The target is a glyoxalase-like domain-containing protein from an unclassified Synechococcus.

Target sequence: MDALDHLCLQVEDDPELQRHFYLANTPEQIVGLSLDLGILIEAEDFRALLRSGSTERWYVRGGDQTNPITHLKRVFRV

Starting antibody Fv, with heavy (HC) and light (LC) chains each numbered sequentially: VH: EVQLQESGPSLVKPSQTLSLTCSVTGVPIIDRIWNWIRKFPGNKFEYMGYINFNGDSDYNPSLKSRISFTRDTSKNQFYLKLNSVTTEDTATYYCAILTFIIWGAGTTVTVSS VL: DVVMTQSPVSLPVSLGDQASISCRSSQSLVLSSGNSFLHWFLQKPGQSPKLLIYKVSNRYSGVPDRFSGSGSGTDFTFKISRVEAEDLGVYFCFQRSHYPPTFGGGTKLEIK

This is the structural model for those sequences.
């Protein structure tokens, strides 16, 4: 399970974290949130994971603004 | 490394406003979410609230009428203001990062005439 | 608010003993995900709290394996398999399943 899967699972499991996650508007804020959860990753690693399709388990609807992958792609401009 | 340091008066008179500063090094404060927590005599902690990425705050309902948070991103500091204090507000005040893995050292505030 | 009740208030031990601390919540900490956001902290004199256990049973990075947590629902237990001198201080349970987050009253671990 990669760092992106860990973040998405914790967001799904934690209503307060969901609020913070969807308020985050920059790669630095997402990276900061991840680090504070114990997920060691940097912005370029997130971009690589988002580009590689390693997130296919989370990609269930096109255009869904509340999907965590859709949000991350928007923030990281991928 | 991320470090937090609380500062402010050690003594405040009843009915006055308590103002505290959390100074942060190692990360821009706009990139994280920050908490205030206090510990009363007798080992009783109380969560006070947080300030979010966009500068908005959420407070413990028990304090909501008296408390406000602000920040100054250019100084990399965030602030606690607690109005109308009483002796029951005597505590050690801490700032902490969202997940409570990093805390400041705490600053003790006594409310007394 | 969720009330967190710790027992005992004071726990005198000899070095090398097992220590066990109980924490009970006034409501279930189980969220719809099945997770409980119940954590354990240690505060030594003159220091800020340090996270030891998160989400009931997970040790935080760098925490020795003599520390463990268990429990579910409303009943939680923290254990030290062999107490060392560096373990002395006040232990707190903490929940953030429900807002506002709340702390237990603390358990002082001390040498008898």
């Amino acid at each position: 399970m990669d760092a992106l899967d860990h973040l998405c699972l914790q967001v799904e499991d934690d209503p307060e974290l969901q609020r913070h996650f969807y308020l985050a508007n920059t790669p630095e804020q997402i990276v900061g949130l991840s680090l504070d959860l114990g997920i060691l990753i940097e912005a370029e690693d997130f971009r690589a994971l988002l580009r590689s399709g390693s997130t296919e388990r989370w990609y269930v609807r096109g255009g869904d603004q509340t999907n965590p992958i859709t949000h991350l792609k928007r923030v990281f401009r991928v | 490394e991320v470090q937090l340091q609380e500062s402010g008066p050690s003594l405040v008179k009843p009915s006055q406003t308590l103002s505290l500063t959390c100074s942060v090094t190692g990360v821009p404060i706009i990139d994280r979410i920050w908490n205030w927590i206090r510990k009363f005599p007798g080992n009783k902690f109380e969560y006070m609230g947080y300030i979010n990425f966009n500068g908005d705050s959420d407070y413990n309902p028990s304090l909501k009428s008296r408390i406000s948070f602000t920040r100054d991103t250019s100084k990399n500091q965030f602030y606690l203001k607690l109005n109308s204090v009483t002796t029951e507000d005597t505590a050690t005040y801490y700032c902490a990062i969202l997940t409570f893995i990093i805390w400041g050292a705490g600053t003790t505030v006594t409310v007394s005439s | 608010d969720v009330v967190m009740t710790q027992s005992p208030v004071s726990l005198p031990v000899s070095l090398g003993d097992q220590a066990s601390i109980s924490c009970r919540s006034s409501q279930s900490l189980v969220l719809s995900s099945g997770n409980s956001f119940l954590h354990w902290f240690l505060q030594k004199p003159g220091q800020s709290p340090k996270l030891l256990i998160y989400k009931v049973s997970n040790r935080y990075s760098g925490v020795p394996d003599r520390f463990s947590g268990s429990g579910s629902g409303t009943d939680f237990t923290f254990k030290i398999s062999r107490v060392e001198a560096e373990d002395l201080g006040v232990y707190f349970c903490f929940q953030r399943s429900h807002y506002p987050p709340t702390f237990g009253g603390g358990t002082k671990l001390e040498i008898k």

All structures and binding effects here are computed, and would need confirming by experiment.

## Mutant 1: LC R96L

What happens when leucine replaces LC R96 in CDR-L3? The predicted effect is strongly negative. Arginine forms a salt bridge with target D14, and with leucine the antibody has no reliably modelled position on the target. This acidic spot probably needs a positive partner.

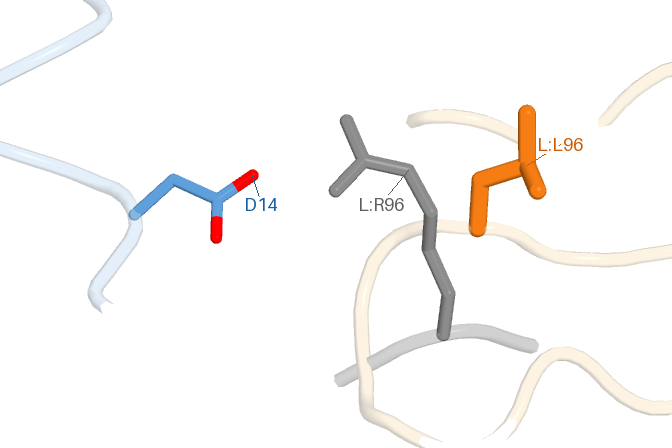
LC R96L beside target D14, with the old side chain gray, the new one orange and the target blue. Throughout, dashed lines are the polar contacts of just the one model drawn; the text goes by what most predictions agree on, which may be fewer bonds.

## Mutant 2: HC I101V

How does HC I101V, in CDR-H3, compare with the starting design? It ranks far lower. Isoleucine rests against target D36, whereas the valine mutant yields no convincing complex. Valine is just one carbon smaller, and the contacts do not explain so large an effect.

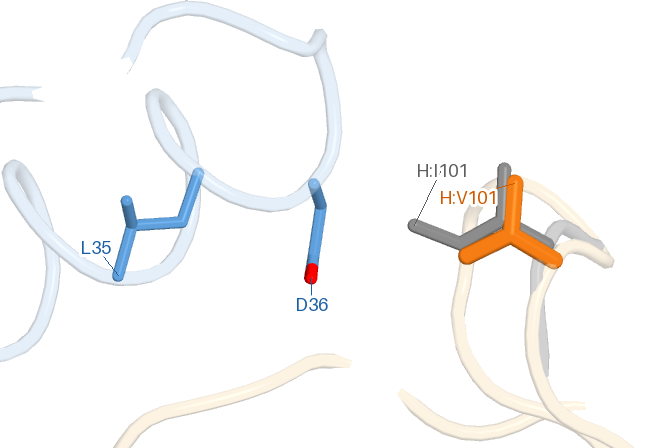
HC I101V near target L35 and D36.

## Mutant 3: HC D31N and D58M

What follows from removing two negative charges, through HC D31N in CDR-H1 and HC D58M in CDR-H2? The pair is predicted to be tolerated, without real gain, so the starting design remains the template, the best so far.

HC N31 still lies against target E28, but methionine gives up the salt bridge to target R19. Elsewhere, HC R32 gains a hydrogen bond to the backbone of target G32, while HC N52 loses its bond to target H20 and HC I101 leaves target D36. Neither charge appears essential.

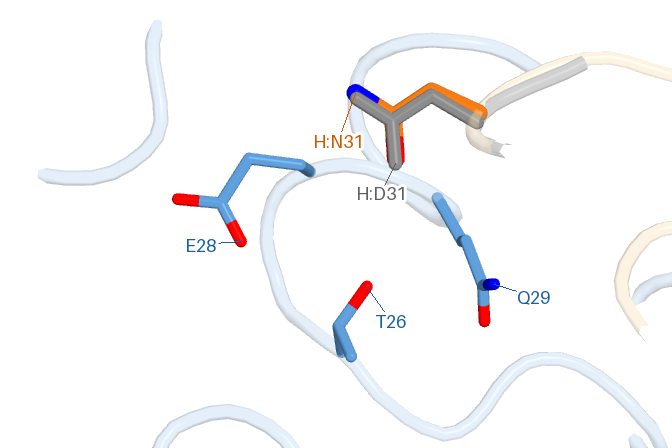
HC D31N with target T26, E28 and Q29.

## Mutant 4: HC N52D

What does aspartate do in place of HC N52, in CDR-H2? It comes out far ahead in the prediction, and this mutant becomes the template. Asparagine hydrogen-bonds to target H20; aspartate instead sits against target L23, which neighbouring HC F53 now also reaches. No salt bridge appears, so the benefit may come from the loop settling better against this helix.

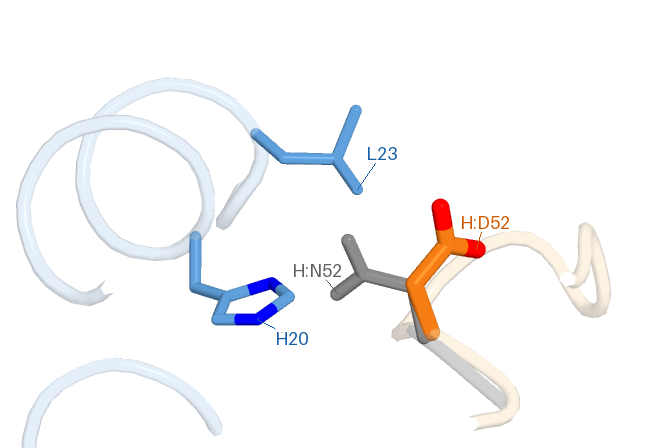
HC N52D with target H20 and L23.

## Mutant 5: LC S36T

Does adding a methyl group in CDR-L1, through LC S36T, matter? The mutant ranks worse and is set aside. Neither side chain keeps a lasting hold on the target, although LC N35 gains packing against target D13. The contacts leave the decline unexplained.

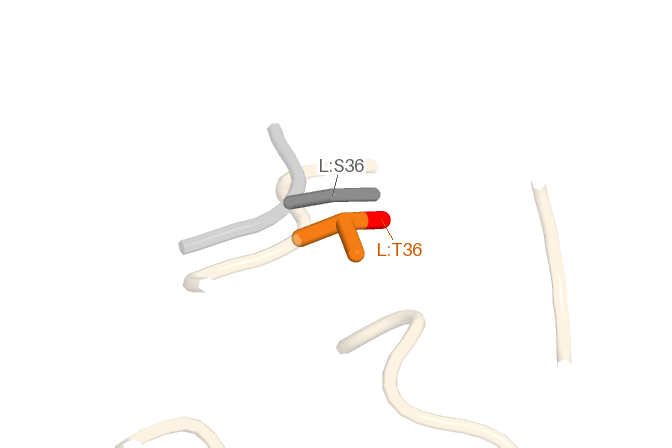
LC S36T, with no target residue close enough to draw.

## Mutant 6: HC D58E and LC S33N

How do two longer side chains fare, HC D58E in CDR-H2 and LC S33N in CDR-L1? Together they are predicted to be advantageous, and both join the template.

HC D58 has no stable target contact by this stage, while glutamate just grazes target R19. LC N33 keeps serine's hydrogen bond to the backbone of target D13 but not its packing, and LC N35 gains a bond to that backbone too. Added reach may help at either site, but the contributions cannot be separated.

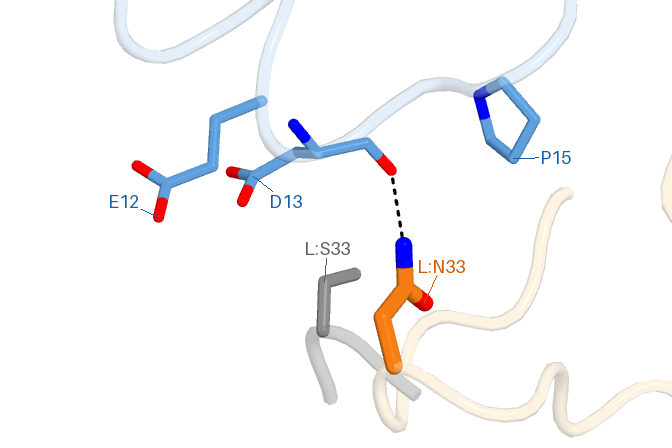
LC S33N with target E12, D13 and P15.

## Mutant 7: HC I33A and F53R

What about HC I33A in CDR-H1 together with HC F53R in CDR-H2? This mutant ranks far worse. In the template, both residues touch target H20, and the phenylalanine also covers target L23, A24, Q29 and L33. No dependable complex emerges after the replacements. Alanine may leave a gap, and arginine brings charge to a largely nonpolar patch; either could be responsible.

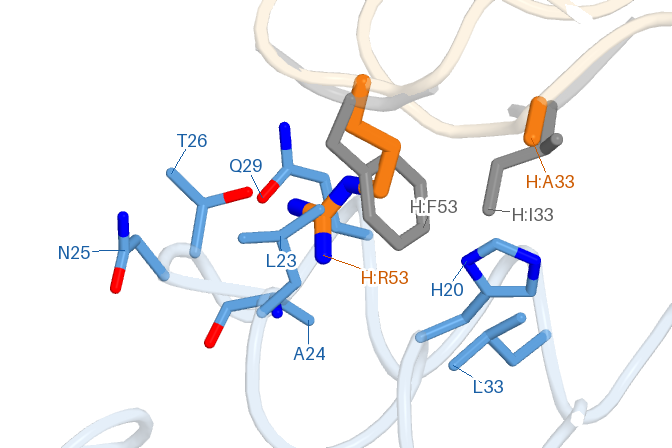
HC I33A and F53R laid onto the template's pose, near target H20, L23, A24, Q29 and L33.

## Mutant 8: HC I30E and T99S

Where does combining HC I30E in CDR-H1 with HC T99S in CDR-H3 lead? The pair comes out far behind in the prediction. Yet HC E30 retains the backbone hydrogen bond to target Q29, and HC S99 still touches target D36 and bonds to its backbone. What disappears is the packing of HC R32 against target D36. That loss may matter, but it cannot be traced to one replacement.

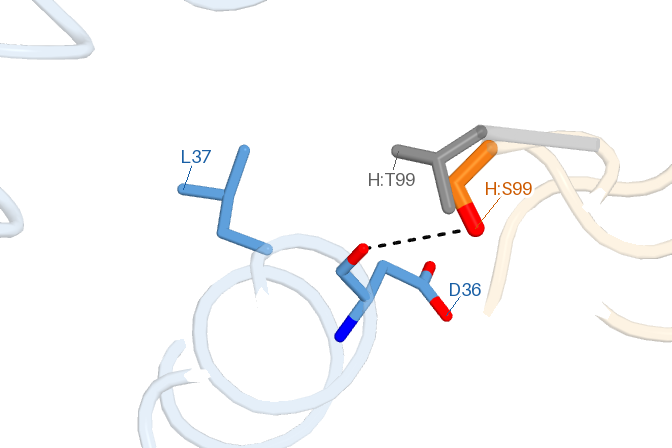
HC T99S with target D36 and L37.

## Mutant 9: HC Y50E

What if glutamate replaces the aromatic HC Y50 in CDR-H2? The predicted effect is about neutral, and the template keeps tyrosine. Tyrosine hydrogen-bonds to target R19 and leans on target H20; glutamate makes a salt bridge with the former and a hydrogen bond with the latter. However, it sits near the negative target E16, and HC F53 loses contact with target H20. Gains and costs plausibly cancel.

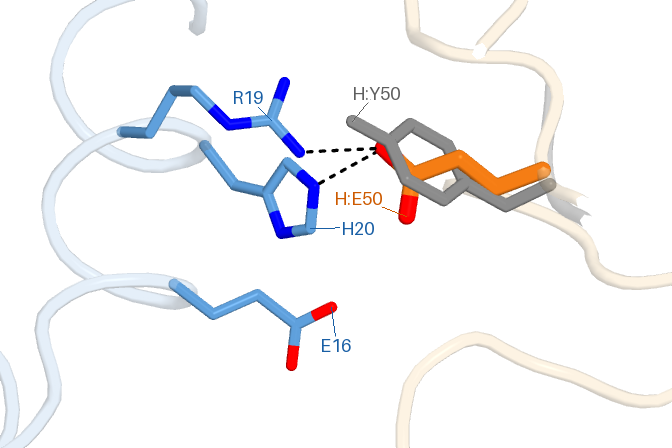
HC Y50E with target E16, R19 and H20.

## Mutant 10: LC F37Y

How does CDR-L1 respond to the extra hydroxyl of LC F37Y? The replacement is predicted to be severely damaging. Phenylalanine lies against target D14, whereas the tyrosine mutant cannot be placed with confidence. The hydroxyl may crowd this loop or become buried without a bonding partner.

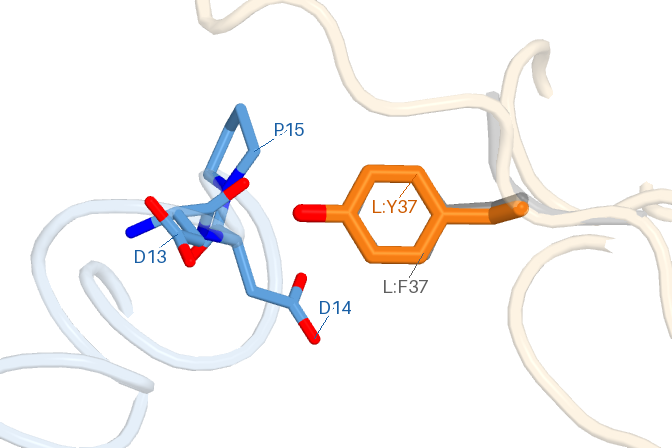
LC F37Y laid onto the template's pose, beside target D13, D14 and P15.

## Mutant 11: HC F53V

What happens with a small hydrophobic residue in CDR-H2, as in HC F53V? The mutant ranks much lower. Phenylalanine spans target H20, L23, A24, Q29 and L33, and valine gives no well-defined binding arrangement. Being nonpolar seems insufficient here: valine is probably too short to cover the patch.

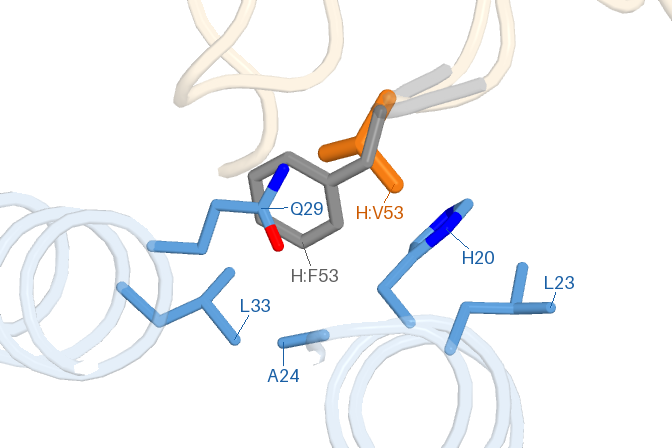
HC F53V with target H20, L23, A24, Q29 and L33.

## Mutant 12: HC F53L and I101T

And HC F53L, paired with HC I101T in CDR-H3? This mutant ranks about level with the template and is not carried forward. Leucine holds on to target A24 and Q29 while losing the ring's other contacts, and threonine only brushes target D36, where isoleucine packs. Leucine reaches farther than valine, perhaps just far enough. Close packing at HC 101 appears dispensable in this combination.

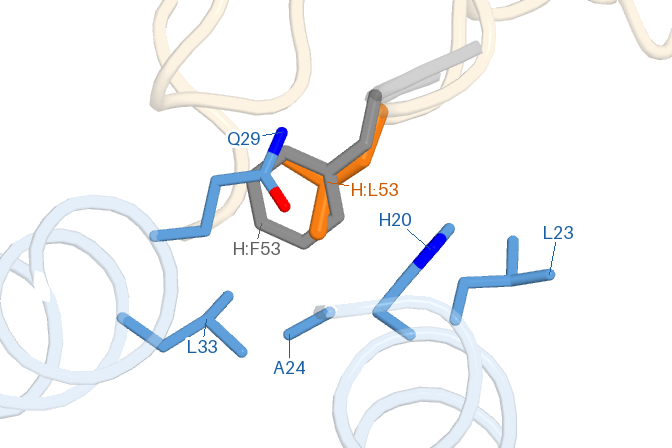
HC F53L with target H20, L23, A24, Q29 and L33.

## Mutant 13: HC F53Y and LC N35D

What comes of HC F53Y in CDR-H2 plus LC N35D in CDR-L1? Their predicted effect is strongly negative. The template has HC F53 on the patch around target A24 and LC N35 bonded to the backbone of target D13; the mutant has no trustworthy modelled interface. This pair alone cannot show whether the hydroxyl or the charge is responsible.

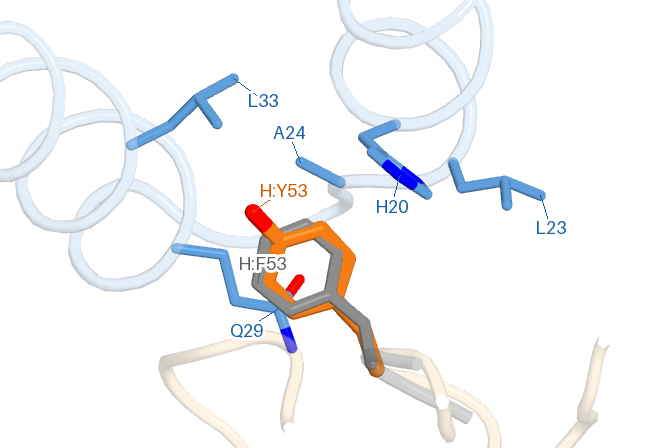
HC F53Y with target H20, L23, A24, Q29 and L33.

## Mutant 14: LC N35D

What does LC N35D do by itself? It comes out far behind in the prediction, with no reliable complex. Asparagine can donate a hydrogen bond to the backbone of target D13. Aspartate cannot, and is probably repelled by target D13 and D14. This replacement could account for the previous result, leaving the effect of HC F53Y unknown.

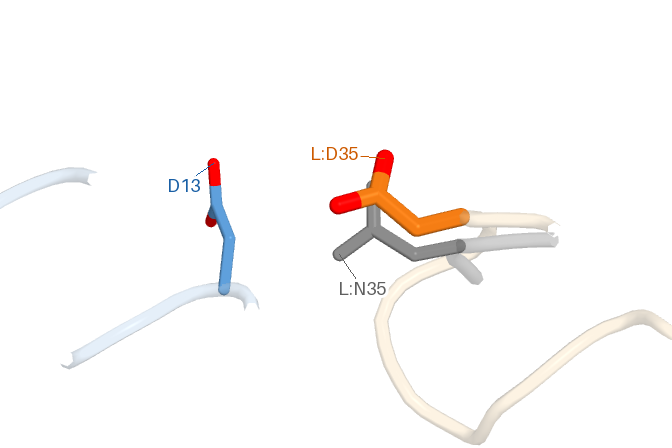
LC N35D laid onto the template's pose, beside target D13.

## Mutant 15: HC F53N

How does a polar amide fare in CDR-H2, with HC F53N? It is predicted to be highly damaging. The ring that links target H20, L23 and A24 with target Q29 and L33 is gone, and the antibody's placement becomes uncertain. Asparagine resembles leucine in size, which suggests that this patch needs nonpolar character as well as reach.

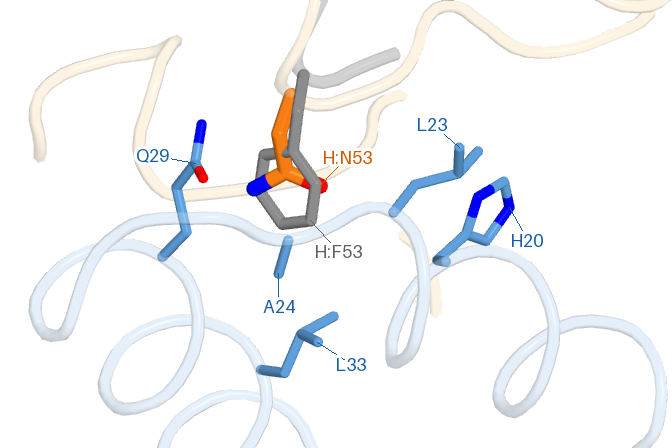
HC F53N with target H20, L23, A24, Q29 and L33.

## Mutant 16: HC R32Q and LC F37R

What if CDR-H1 loses an arginine, through HC R32Q, while CDR-L1 gains one, through LC F37R? The mutant ranks far worse, and no clear interface is modelled. HC R32 ordinarily lies against target G32 and D36, forming a salt bridge with the latter that glutamine cannot make. Arginine at LC 37 complements target D14 in charge but may not reproduce the ring's packing there. Either replacement could explain the drop.

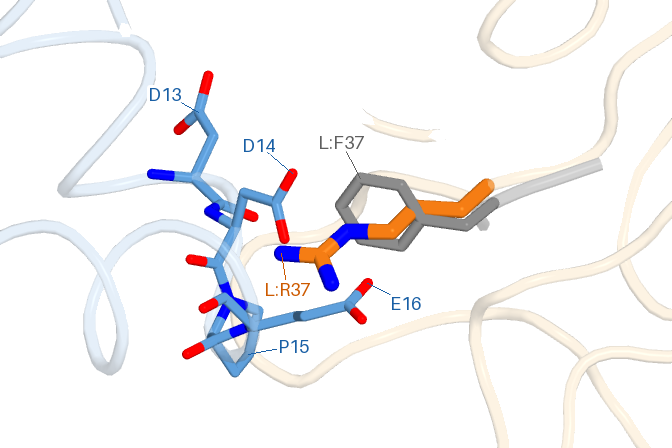
LC F37R laid onto the template's pose, near target D13, D14, P15 and E16.

## Mutant 17: HC D52N, HC I101W and LC N35L

How do HC D52N, HC I101W and LC N35L act together, across CDR-H2, CDR-H3 and CDR-L1? The predicted effect is sharply negative. The template residues contact target L23, D36 and D13, respectively, while the mutant finds no convincing fit. The first replacement undoes an earlier gain, tryptophan adds considerable bulk, and leucine's side chain cannot hydrogen-bond. Their shares in the result are unresolved.

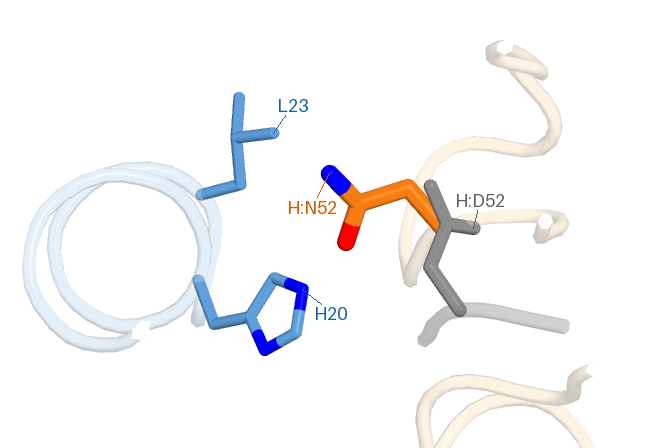
HC D52N with target H20 and L23.

## Mutant 18: HC L98Y, HC I101T and LC Y60H

What results from HC L98Y and I101T in CDR-H3, with LC Y60H in CDR-L2? The mutant ranks higher, and all three replacements enter the template.

HC L98 touches only target H20, whereas tyrosine also reaches target E16, L17 and L33 and hydrogen-bonds to the backbone of target L17. HC T101 gives up isoleucine's contact with target D36, and neither residue at LC 60 steadily engages the target. The broader fit of HC Y98 is a plausible explanation, although no mutant tests it alone.

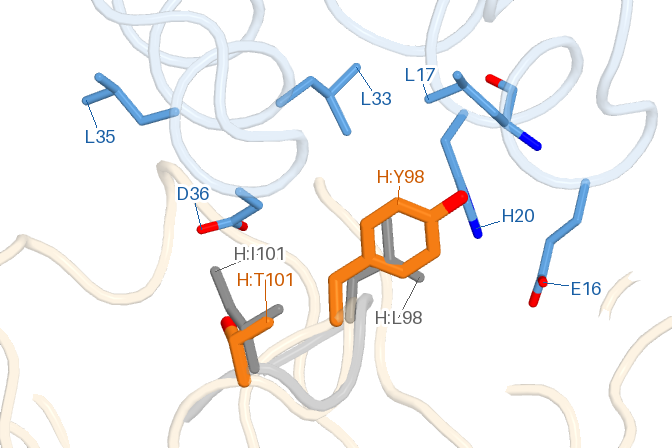
HC L98Y and I101T with target E16, L17, H20, L33, L35 and D36.

## What the predictions favor

Mutant 18 is the best design overall and ranks far higher than the start, with a confidently predicted interface. It carries HC N52D, D58E, L98Y and I101T, plus LC S33N and Y60H.

Final sequence: VH: EVQLQESGPSLVKPSQTLSLTCSVTGVPIIDRIWNWIRKFPGNKFEYMGYIDFNGDSEYNPSLKSRISFTRDTSKNQFYLKLNSVTTEDTATYYCAIYTFTIWGAGTTVTVSS VL: DVVMTQSPVSLPVSLGDQASISCRSSQSLVLSNGNSFLHWFLQKPGQSPKLLIYKVSNRHSGVPDRFSGSGSGTDFTFKISRVEAEDLGVYFCFQRSHYPPTFGGGTKLEIK

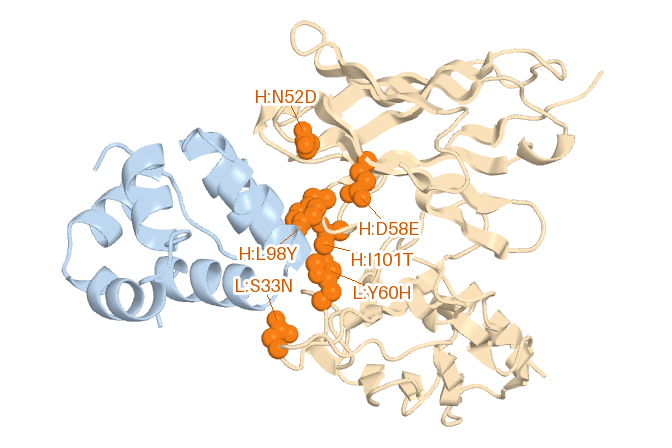
The final complex, with the target pale blue, the binder pale orange and side chains that differ from the start as orange spheres.

On the target's mostly helical surface around H20, L23 and L33, the predictions favor broad packing. That means phenylalanine at HC 53, with leucine tolerated in one pairing, and probably tyrosine at HC 98. Aspartate at HC 52 provides the clearest single gain.

At the target's acidic sites, they favor keeping positive charges and hydrogen-bond donors. HC R32 and T99 meet target D36, and LC R96 pairs with target D14 and E16. LC N33 and N35 bond to the backbone of target D13, while LC F37 lays a plain aromatic ring against target D14.

The predictions argue against valine or asparagine at HC 53, an acid at LC 35 and leucine at LC 96. Conservative replacements also call for care, since LC F37Y, LC S36T and HC I101V each rank lower than their templates.